The target is dephospho-CoA kinase from Parvarchaeum.

Target sequence: MKKIIVLTGMPGSGKSTAAVEFLKLGIPVIGMGDAVRKEMRRKGIEINNKSIRMFSKKMTSKHGKKYVINLVKNELLDIFKTHNIVVLDGARRMSEVEEVEKEGYKPIILGIITDKQLRFKRIVNRKNESDFSSYNEFKWREKLELSYGIADVIASADYYIDNSSSKSVFITSLKKFLSKVRSLK

Starting binder sequence: LAAERWRLVRRLGELEQQIAEADGDEKKEKELEKEYKKTFKRLQKLFAKTPEGFFSNPESPRNFNR

Modelled complex:
Amino acid sequence: MKKIIVLTGMPGSGKSTAAVEFLKLGIPVIGMGDAVRKEMRRKGIEINNKSIRMFSKKMTSKHGKKYVINLVKNELLDIFKTHNIVVLDGARRMSEVEEVEKEGYKPIILGIITDKQLRFKRIVNRKNESDFSSYNEFKWREKLELSYGIADVIASADYYIDNSSSKSVFITSLKKFLSKVRSLK
Amino acid sequence: LAAERWRLVRRLGELEQQIAEADGDEKKEKELEKEYKKTFKRLQKLFAKTPEGFFSNPESPRNFNR
């Protein structure tokens, strides 16, 4: 059966580190946020936190809660021609996971758990070009993710990894998790 | 041990929702964030007792062991 590792976690939990490590281990990664940003660029929409929120709200209203998973569906199909495991990064609601099951894939949800203050510190210290320059902007982004239903995805995860220690400890945990996934029937 | 870890993860998610809903009520927000911190500390102690570095959700609807 084709397996999809569904990465979930609050902003700053370490999903991007996990995605990089899975790629290094030969596991393809599909970013749902990347798919949304790519579609916005194709439509000529400038990307910032406000425009992402407005676009996501508009598309969910127009096309339903499955809009984002449908943006990546063809890429999933193409990758599964040559791979048996794919990482899906950025599922924010259970309906996206349910669509994976409806397509005949085996979703394995990995919840990354990281302390809220550490998540904030990591976002600020990355010096990325997002609008997480203050604690209020961080709270706004978390509120947005919660409004999509991310807490339900995290609560429904099949496995959990703590990312509140060193990066090397986290990477070791990811490798052991992947070995577990490969051993599942 | 697995049931305790999962209950604490679920509680953290509930606290995140409550904190988001309490936005603008500083007193309530601070009370909830204190509870979040205490809950996370308990979970982190249990994570330290997890030799595999990950743990399974005993309430998962997806059956990985037949």
């Amino acid at each position: 059966m084709k397996k999809i590792i569904v990465l979930t976690g609050m902003p700053g939990s370490g999903k991007s580190t996990a995605a990089v490590e899975f790629l290094k281990l030969g596991i393809p990664v599909i970013g749902m946020g990347d798919a949304v940003r790519k579609e916005m660029r194709r439509k000529g929409i400038e990307i910032n936190n406000k425009s992402i929120r407005m676009f996501s709200k508009k598309m969910t209203s127009k096309h339903g809660k499955k809009y984002v998973i449908n943006l990546v569906k063809n890429e999933l199909l193409d990758i599964f021609k040559t791979h048996n495991i794919v990482v899906l990064d950025g599922a924010r609601r259970m309906s996206e996971v349910e669509e994976v099951e409806k397509e005949g894939y085996k979703p394995i949800i990995l919840g990354i758990i990281t302390d809220k203050q550490l998540r904030f510190k990591r976002i600020v210290n990355r010096k990325n070009e997002s609008d997480f320059s203050s604690y209020n902007e961080f709270k706004w982004r978390e509120k947005l993710e919660l409004s999509y239903g991310i807490a339900d995805v995290i609560a429904s995860a099949d496995y959990y990894i703590d990312n509140s220690s060193s990066k090397s400890v986290f990477i070791t945990s990811l490798k052991k998790f992947l070995s577990k996934v490969r051993s599942l029937k | 041990l697995a049931a305790e870890r999962w209950r604490l993860v679920r509680r953290l998610g509930e606290l995140e929702q409550q904190i988001a809903e309490a936005d603008g009520d500083e007193k309530k927000e601070k009370e909830l964030e204190k509870e979040y911190k205490k809950t996370f500390k308990r979970l982190q102690k249990l994570f330290a007792k997890t030799p595999e570095g990950f743990f399974s959700n005993p309430e998962s609807p997806r059956n990985f062991n037949r």

Every structure here is predicted, and every verdict on binding is computed from those structures rather than measured.

Problem: Binder Ser56, in a short strand, rests against target Tyr159. In which direction does Ser56 to Val push predicted binding relative to the parent, the best design so far?

Solution: Nowhere; it stays put. Valine touches the same tyrosine, so the serine hydroxyl appears dispensable. Only an improved mutant replaces the parent, so the starting design remains.

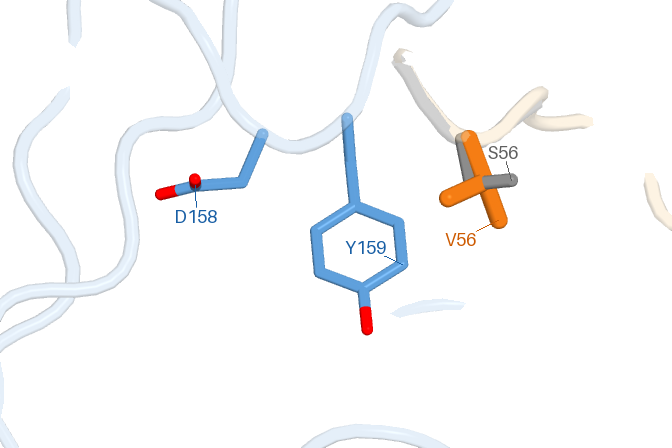
Ser56 to Val beside target Asp158 and Tyr159, with the old side chain gray, the new one orange and target residues blue. Here and below, any dashes link polar atoms that lie close in one sampled model; only those that persist from model to model count as bonds in the text.

Problem: Phe47, in the binder's second helix, lies against target Ile113, Ile161 and Asp162. What happens to predicted affinity with Phe47 to Asp?

Solution: It falls. Aspartate loses both isoleucine contacts and brings a negative charge close to Asp162. Lost hydrophobic packing and charge repulsion probably both contribute.

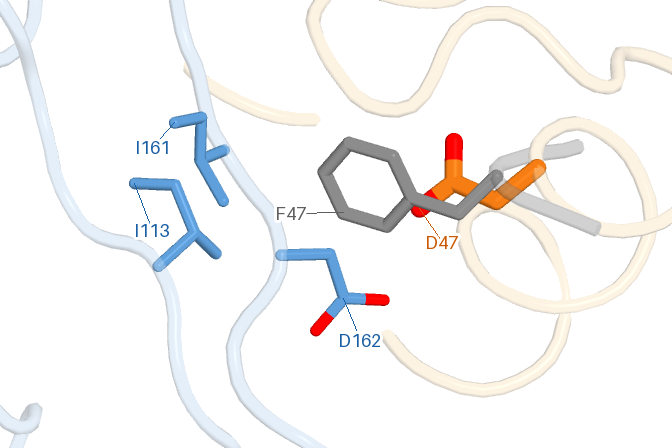
Phe47 to Asp, with target Ile113, Ile161 and Asp162.

Problem: Binder Phe55, in the strand, touches target Tyr160 and shares a backbone hydrogen bond with it. Does Phe55 to Val improve on the parent?

Solution: No, predicted binding declines. Valine keeps both interactions, but binder Trp6 loses Tyr160, and binder Phe47 trades target Ile161 for Tyr160. The larger ring may help organize the surrounding side chains.

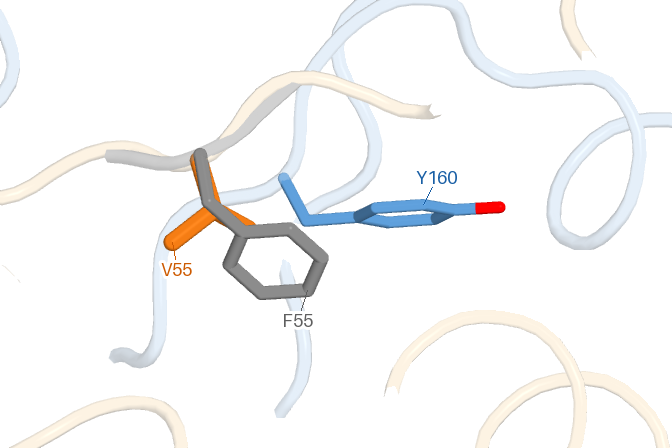
Phe55 to Val beside target Tyr160.

Problem: Leu12, in the binder's first helix, only grazes target Ile113. Which way does Leu12 to Tyr push modelled binding?

Solution: Downward. Tyrosine settles against Ile113 and hydrogen bonds to the backbone of target Thr114, but the binder loses contacts with target Ala155, Leu146 and Ser173. Accommodating the ring may disturb the fit elsewhere.

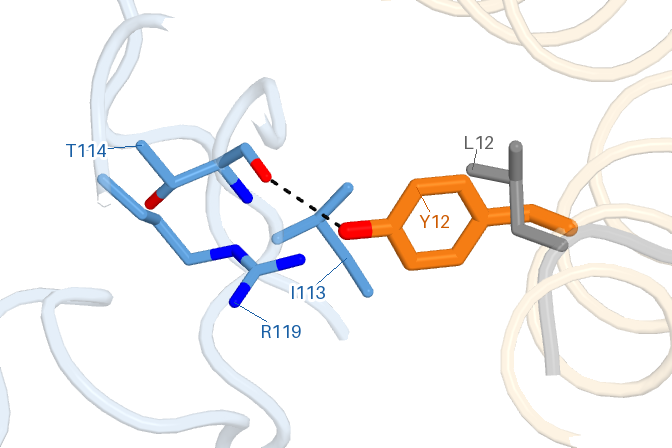
Leu12 to Tyr, with target Ile113, Thr114 and Arg119.

Problem: Asp23, in the loop between the binder's helices, forms salt bridges with target Lys139 and Lys143. What does Asp23 to Glu do to predicted affinity?

Solution: It holds steady. The longer acid pairs with Lys143 alone, which suggests that engaging both lysines from this position is unnecessary.

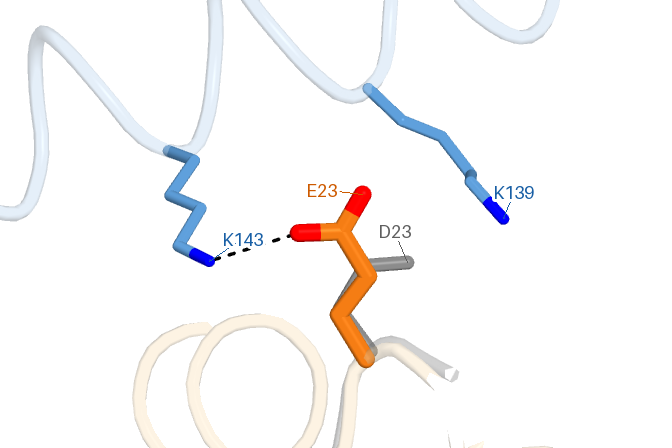
Asp23 to Glu near target Lys139 and Lys143.

Problem: Binder Asn57, just past the strand, hydrogen bonds to the backbones of target Ala157 and Asp158 and touches Asp158 and Tyr160. Is the Asn57 to Lys mutant predicted to bind better than the parent?

Solution: No, it is predicted to bind worse. Lysine retains the Asp158 contacts but loses Ala157 and Tyr160, and binder Ser60 lets go of Asp158. A complementary charge apparently cannot substitute for the fit of the short amide.

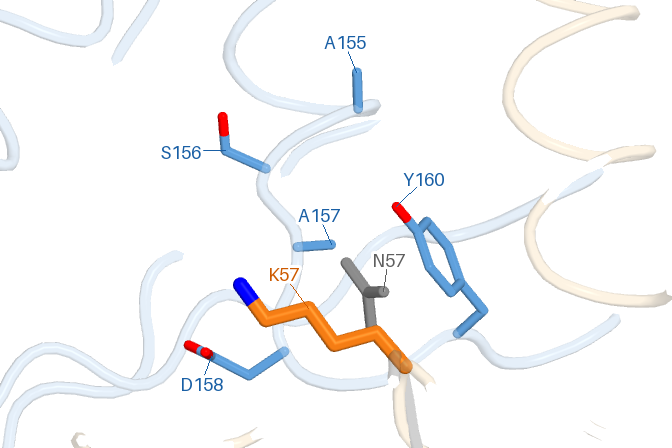
Asn57 to Lys, with target Ala157, Asp158 and Tyr160.

Problem: The parent still has Asn57, its amide bonded to the backbone of target Ala157. In which direction does the similarly shaped replacement Asn57 to Asp push computed binding?

Solution: Downward. The residue keeps only its backbone bond to target Asp158, and binder Ser60 again disengages. Aspartate's side chain cannot donate a hydrogen bond and may repel Asp158. Together with lysine, it suggests a need for a precisely placed donor.

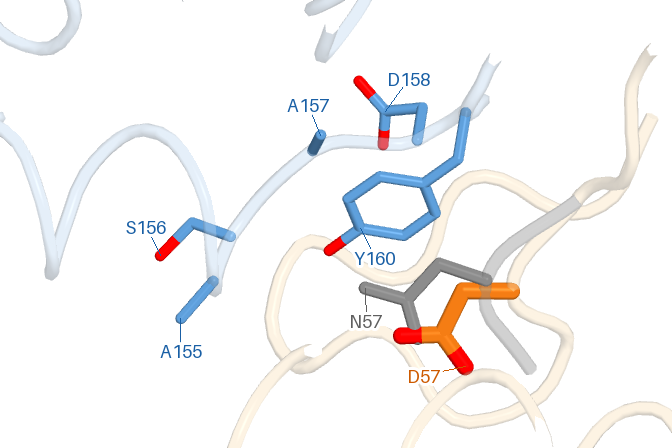
Asn57 to Asp, with target Ala157, Asp158 and Tyr160.

Problem: Val9, in the binder's first helix, leans on target Tyr160. What happens to expected affinity with Val9 to Met?

Solution: It drops. Methionine reaches target Ile113 as well as Tyr160, but binder Trp6 loses both Tyr160 and its hydrogen bond to the backbone of target Ala155. The longer side chain may crowd its neighbor.

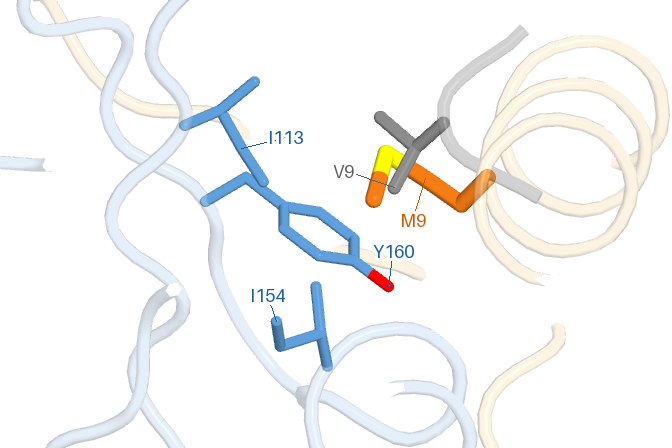
Val9 to Met among target Ile113, Ile154 and Tyr160.

Problem: Asn63 and Arg66, in the binder's tail, have no consistent partner on the target. Does combining Asn63 to Thr with Arg66 to Glu improve on the parent?

Solution: Yes, predicted binding improves, and this mutant becomes the parent. Glu66 forms a salt bridge with target Lys180, and binder Asn65 gains a backbone hydrogen bond with target Lys185, while Thr63 finds no lasting contact. Reversing the charge near a lysine is a plausible cause, but neither replacement is tested alone.

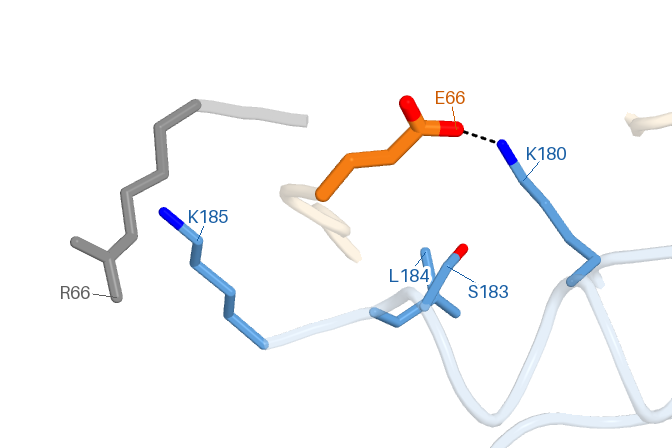
Arg66 to Glu near target Lys180 and Lys185, with the old binder laid onto the new pose.

Problem: Arg62, in the binder's tail, forms a salt bridge with target Asp158, touches Ile109 and hydrogen bonds to the Ser156 backbone. Which way does Arg62 to Ala move predicted binding?

Solution: Downward. Alanine merely touches Asp158. Binder Thr63 and Glu66 gain contacts with target Tyr159, but binder Phe64 leaves target Lys106 and Ile108. So small a side chain probably cannot make up for the interactions it removes.

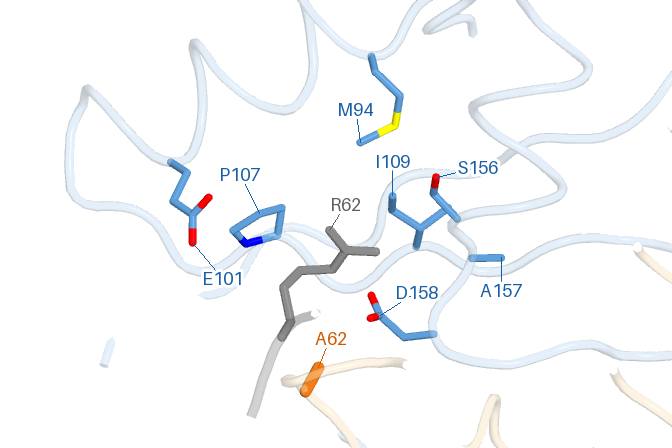
Arg62 to Ala, with target Ile109, Ser156 and Asp158.

Problem: Glu16, in the binder's first helix, pairs with target Lys116 and Arg119 and touches Leu146, but lies near the like-charged target Glu142. What happens to modelled affinity with Glu16 to Arg?

Solution: It holds steady. Arginine gives up the salt bridges, touches target Met10 and sits near the positive Arg119. This patch carries both charges, so either sign may be a compromise.

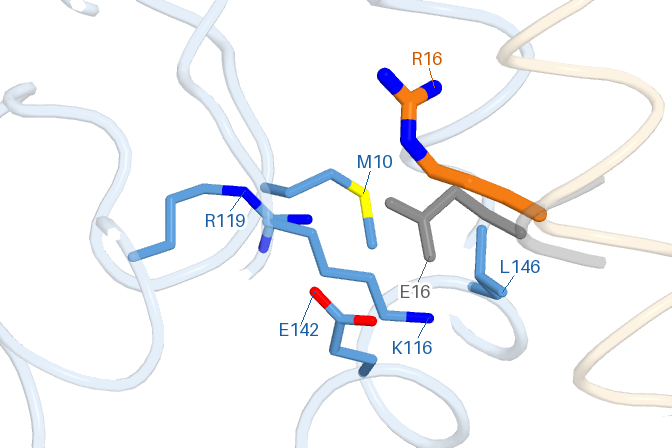
Glu16 to Arg among target Met10, Lys116, Arg119, Glu142 and Leu146.

Problem: Binder Glu52, in the loop before the strand, just brushes target Lys176. Does Glu52 to Ser improve on the parent?

Solution: No, predicted binding is on a par. The serine backbone takes over a hydrogen bond to target Ser173 from binder Gly53. The side chain here seems to matter little.

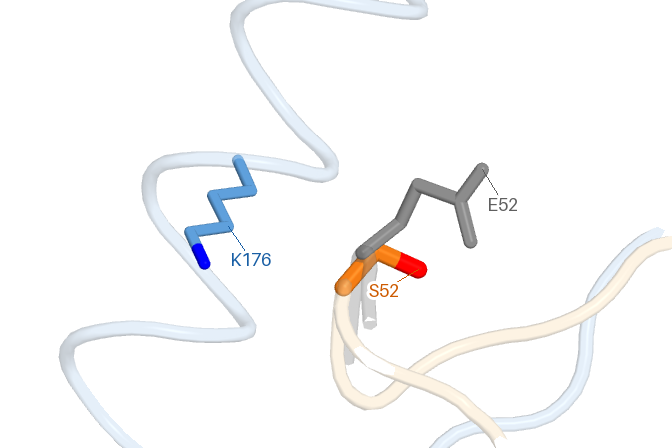
Glu52 to Ser near target Lys176.

Problem: Phe40, in the binder's second helix, contacts target Thr114, Asp115 and Ser164. In which direction does Phe40 to Met push predicted binding?

Solution: Upward, and Met40 is carried into the new parent. It lies against target Ile113 and Asp115, while binder Gln44 gains a hydrogen bond to Ser164, although binder Trp6 loses its bond to target Ala155. A flexible chain may suit this partly polar surface better than a rigid ring, reaching the isoleucine while leaving room for Gln44.

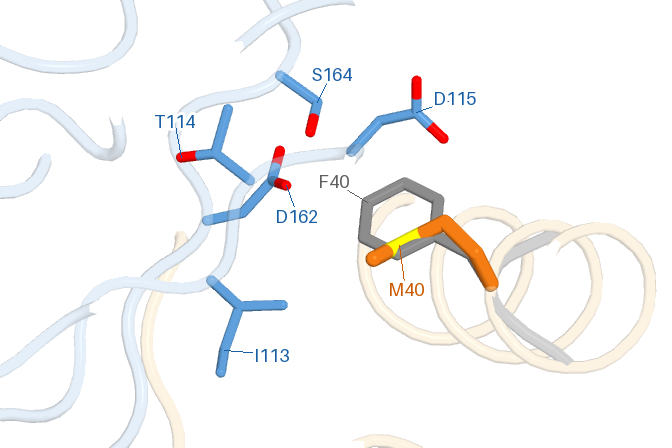
Phe40 to Met, with target Ile113, Thr114, Asp115 and Ser164.

Problem: Binder Met40 touches target Ile113 and Asp115, and binder Ser56 touches target Tyr159. What happens to computed affinity when Met40 to Leu and Ser56 to Tyr arrive together?

Solution: It falls. Tyr56 keeps the Tyr159 contact, but Leu40 holds only Asp115, and binder Phe47 also loses Ile113. The shorter reach of branched leucine may be responsible, though a cost from the tyrosine cannot be excluded.

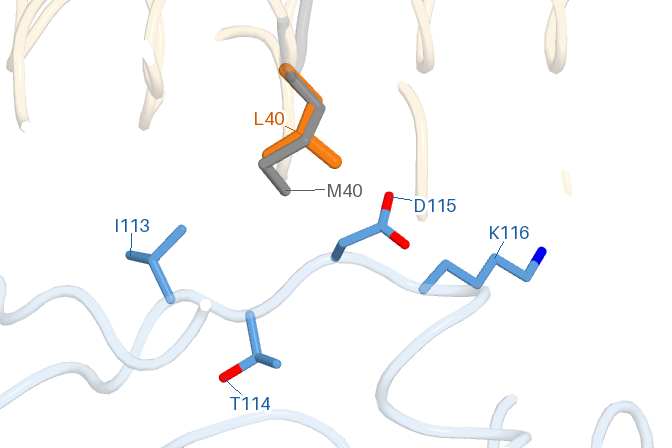
Met40 to Leu, with target Ile113, Thr114, Asp115 and Lys116.

Problem: Glu26, early in the binder's second helix, makes no persistent contact with the target. Does the Glu26 to Asp mutant improve on the parent?

Solution: No, predicted binding is about equal. Aspartate also stays clear of the target, and shortening an acid away from the interface presumably changes little.

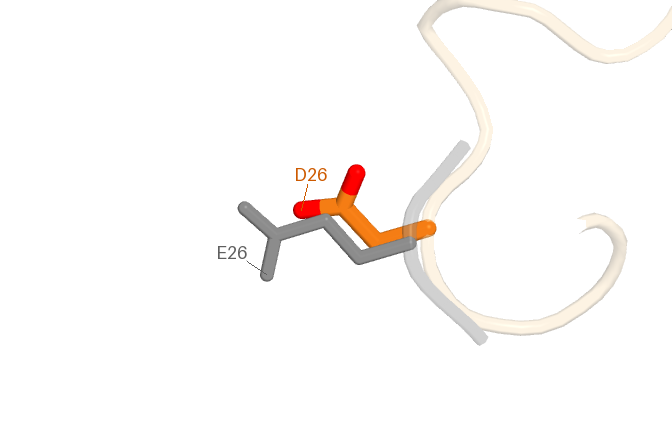
Glu26 to Asp, with no target residue close enough to draw.

Problem: In the binder's first helix, Arg10 has no regular target partner, while Glu16 now touches target Met10 and pairs with Arg119, close to Glu142. Where do Arg10 to Val and Glu16 to Asp together push expected binding?

Solution: Nowhere; it stays put. Val10 skims target Ala155. Asp16 pairs with target Lys116 and touches Leu146, still near Glu142. One salt bridge seems to stand in for another, although the two replacements could mask each other's effects.

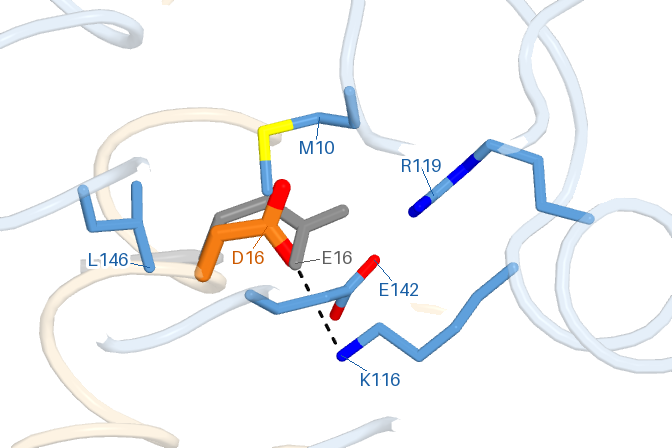
Glu16 to Asp among target Met10, Lys116, Arg119, Glu142 and Leu146.

Problem: Binder Ser56 rests against target Tyr159, and binder Arg62 engages target Ile109, Ser156 and Asp158. What happens to predicted affinity with Ser56 to Pro and Arg62 to Leu?

Solution: It holds steady, so the parent stays. Pro56 keeps Tyr159. Leu62 loses arginine's polar bonds but meets target Ile108, Asp158 and Leu184, as binder Phe64 withdraws from target Lys106, Ile108 and Asp158. Leucine may compensate through hydrophobic contact that alanine cannot supply, though proline's share is unknown.

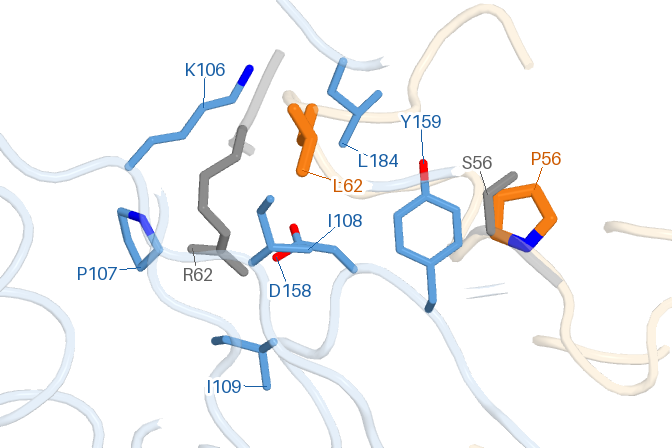
Arg62 to Leu and Ser56 to Pro, with target Ile108, Asp158, Tyr159 and Leu184.

The best design overall carries Phe40 to Met, Asn63 to Thr and Arg66 to Glu. It is predicted to bind better than the starting design, and its interface is modelled with confidence.

Final binder sequence: LAAERWRLVRRLGELEQQIAEADGDEKKEKELEKEYKKTMKRLQKLFAKTPEGFFSNPESPRTFNE

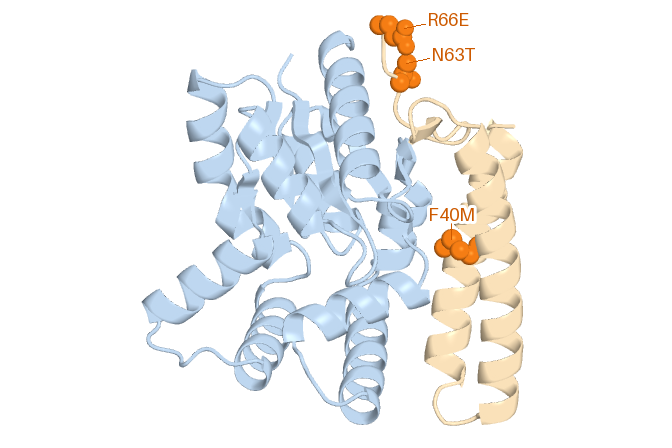
The final complex, with the target pale blue, the binder pale orange and side chains that differ from the start as orange spheres.

What does this target want from a binder? The predictions favor backbone pairing along target Asp158, Tyr160 and Asp162, supplied by binder Asn57, Phe55 and Gly53. They prefer the aromatic ring at binder position 55 and the neutral amide at 57. Around this pairing, binder Trp6, Val9, Phe47 and Phe54 cover a hydrophobic surface that includes target Ile113, Tyr159, Tyr160 and Ile161, and flexible methionine is favored over phenylalanine at binder position 40.

In the binder's tail, the predictions favor Thr63 together with Glu66, whose acid faces target Lys180, and a substantial side chain at 62, either arginine or, at least alongside Pro56, leucine. Binder positions 16, 23, 26, 52 and 56 tolerate the single replacements tried. The changes to avoid are an acid at 47, either charge at 57, smaller residues like Val55 and Ala62, and added bulk at 9 or 12, where new local contacts come with losses elsewhere in the interface.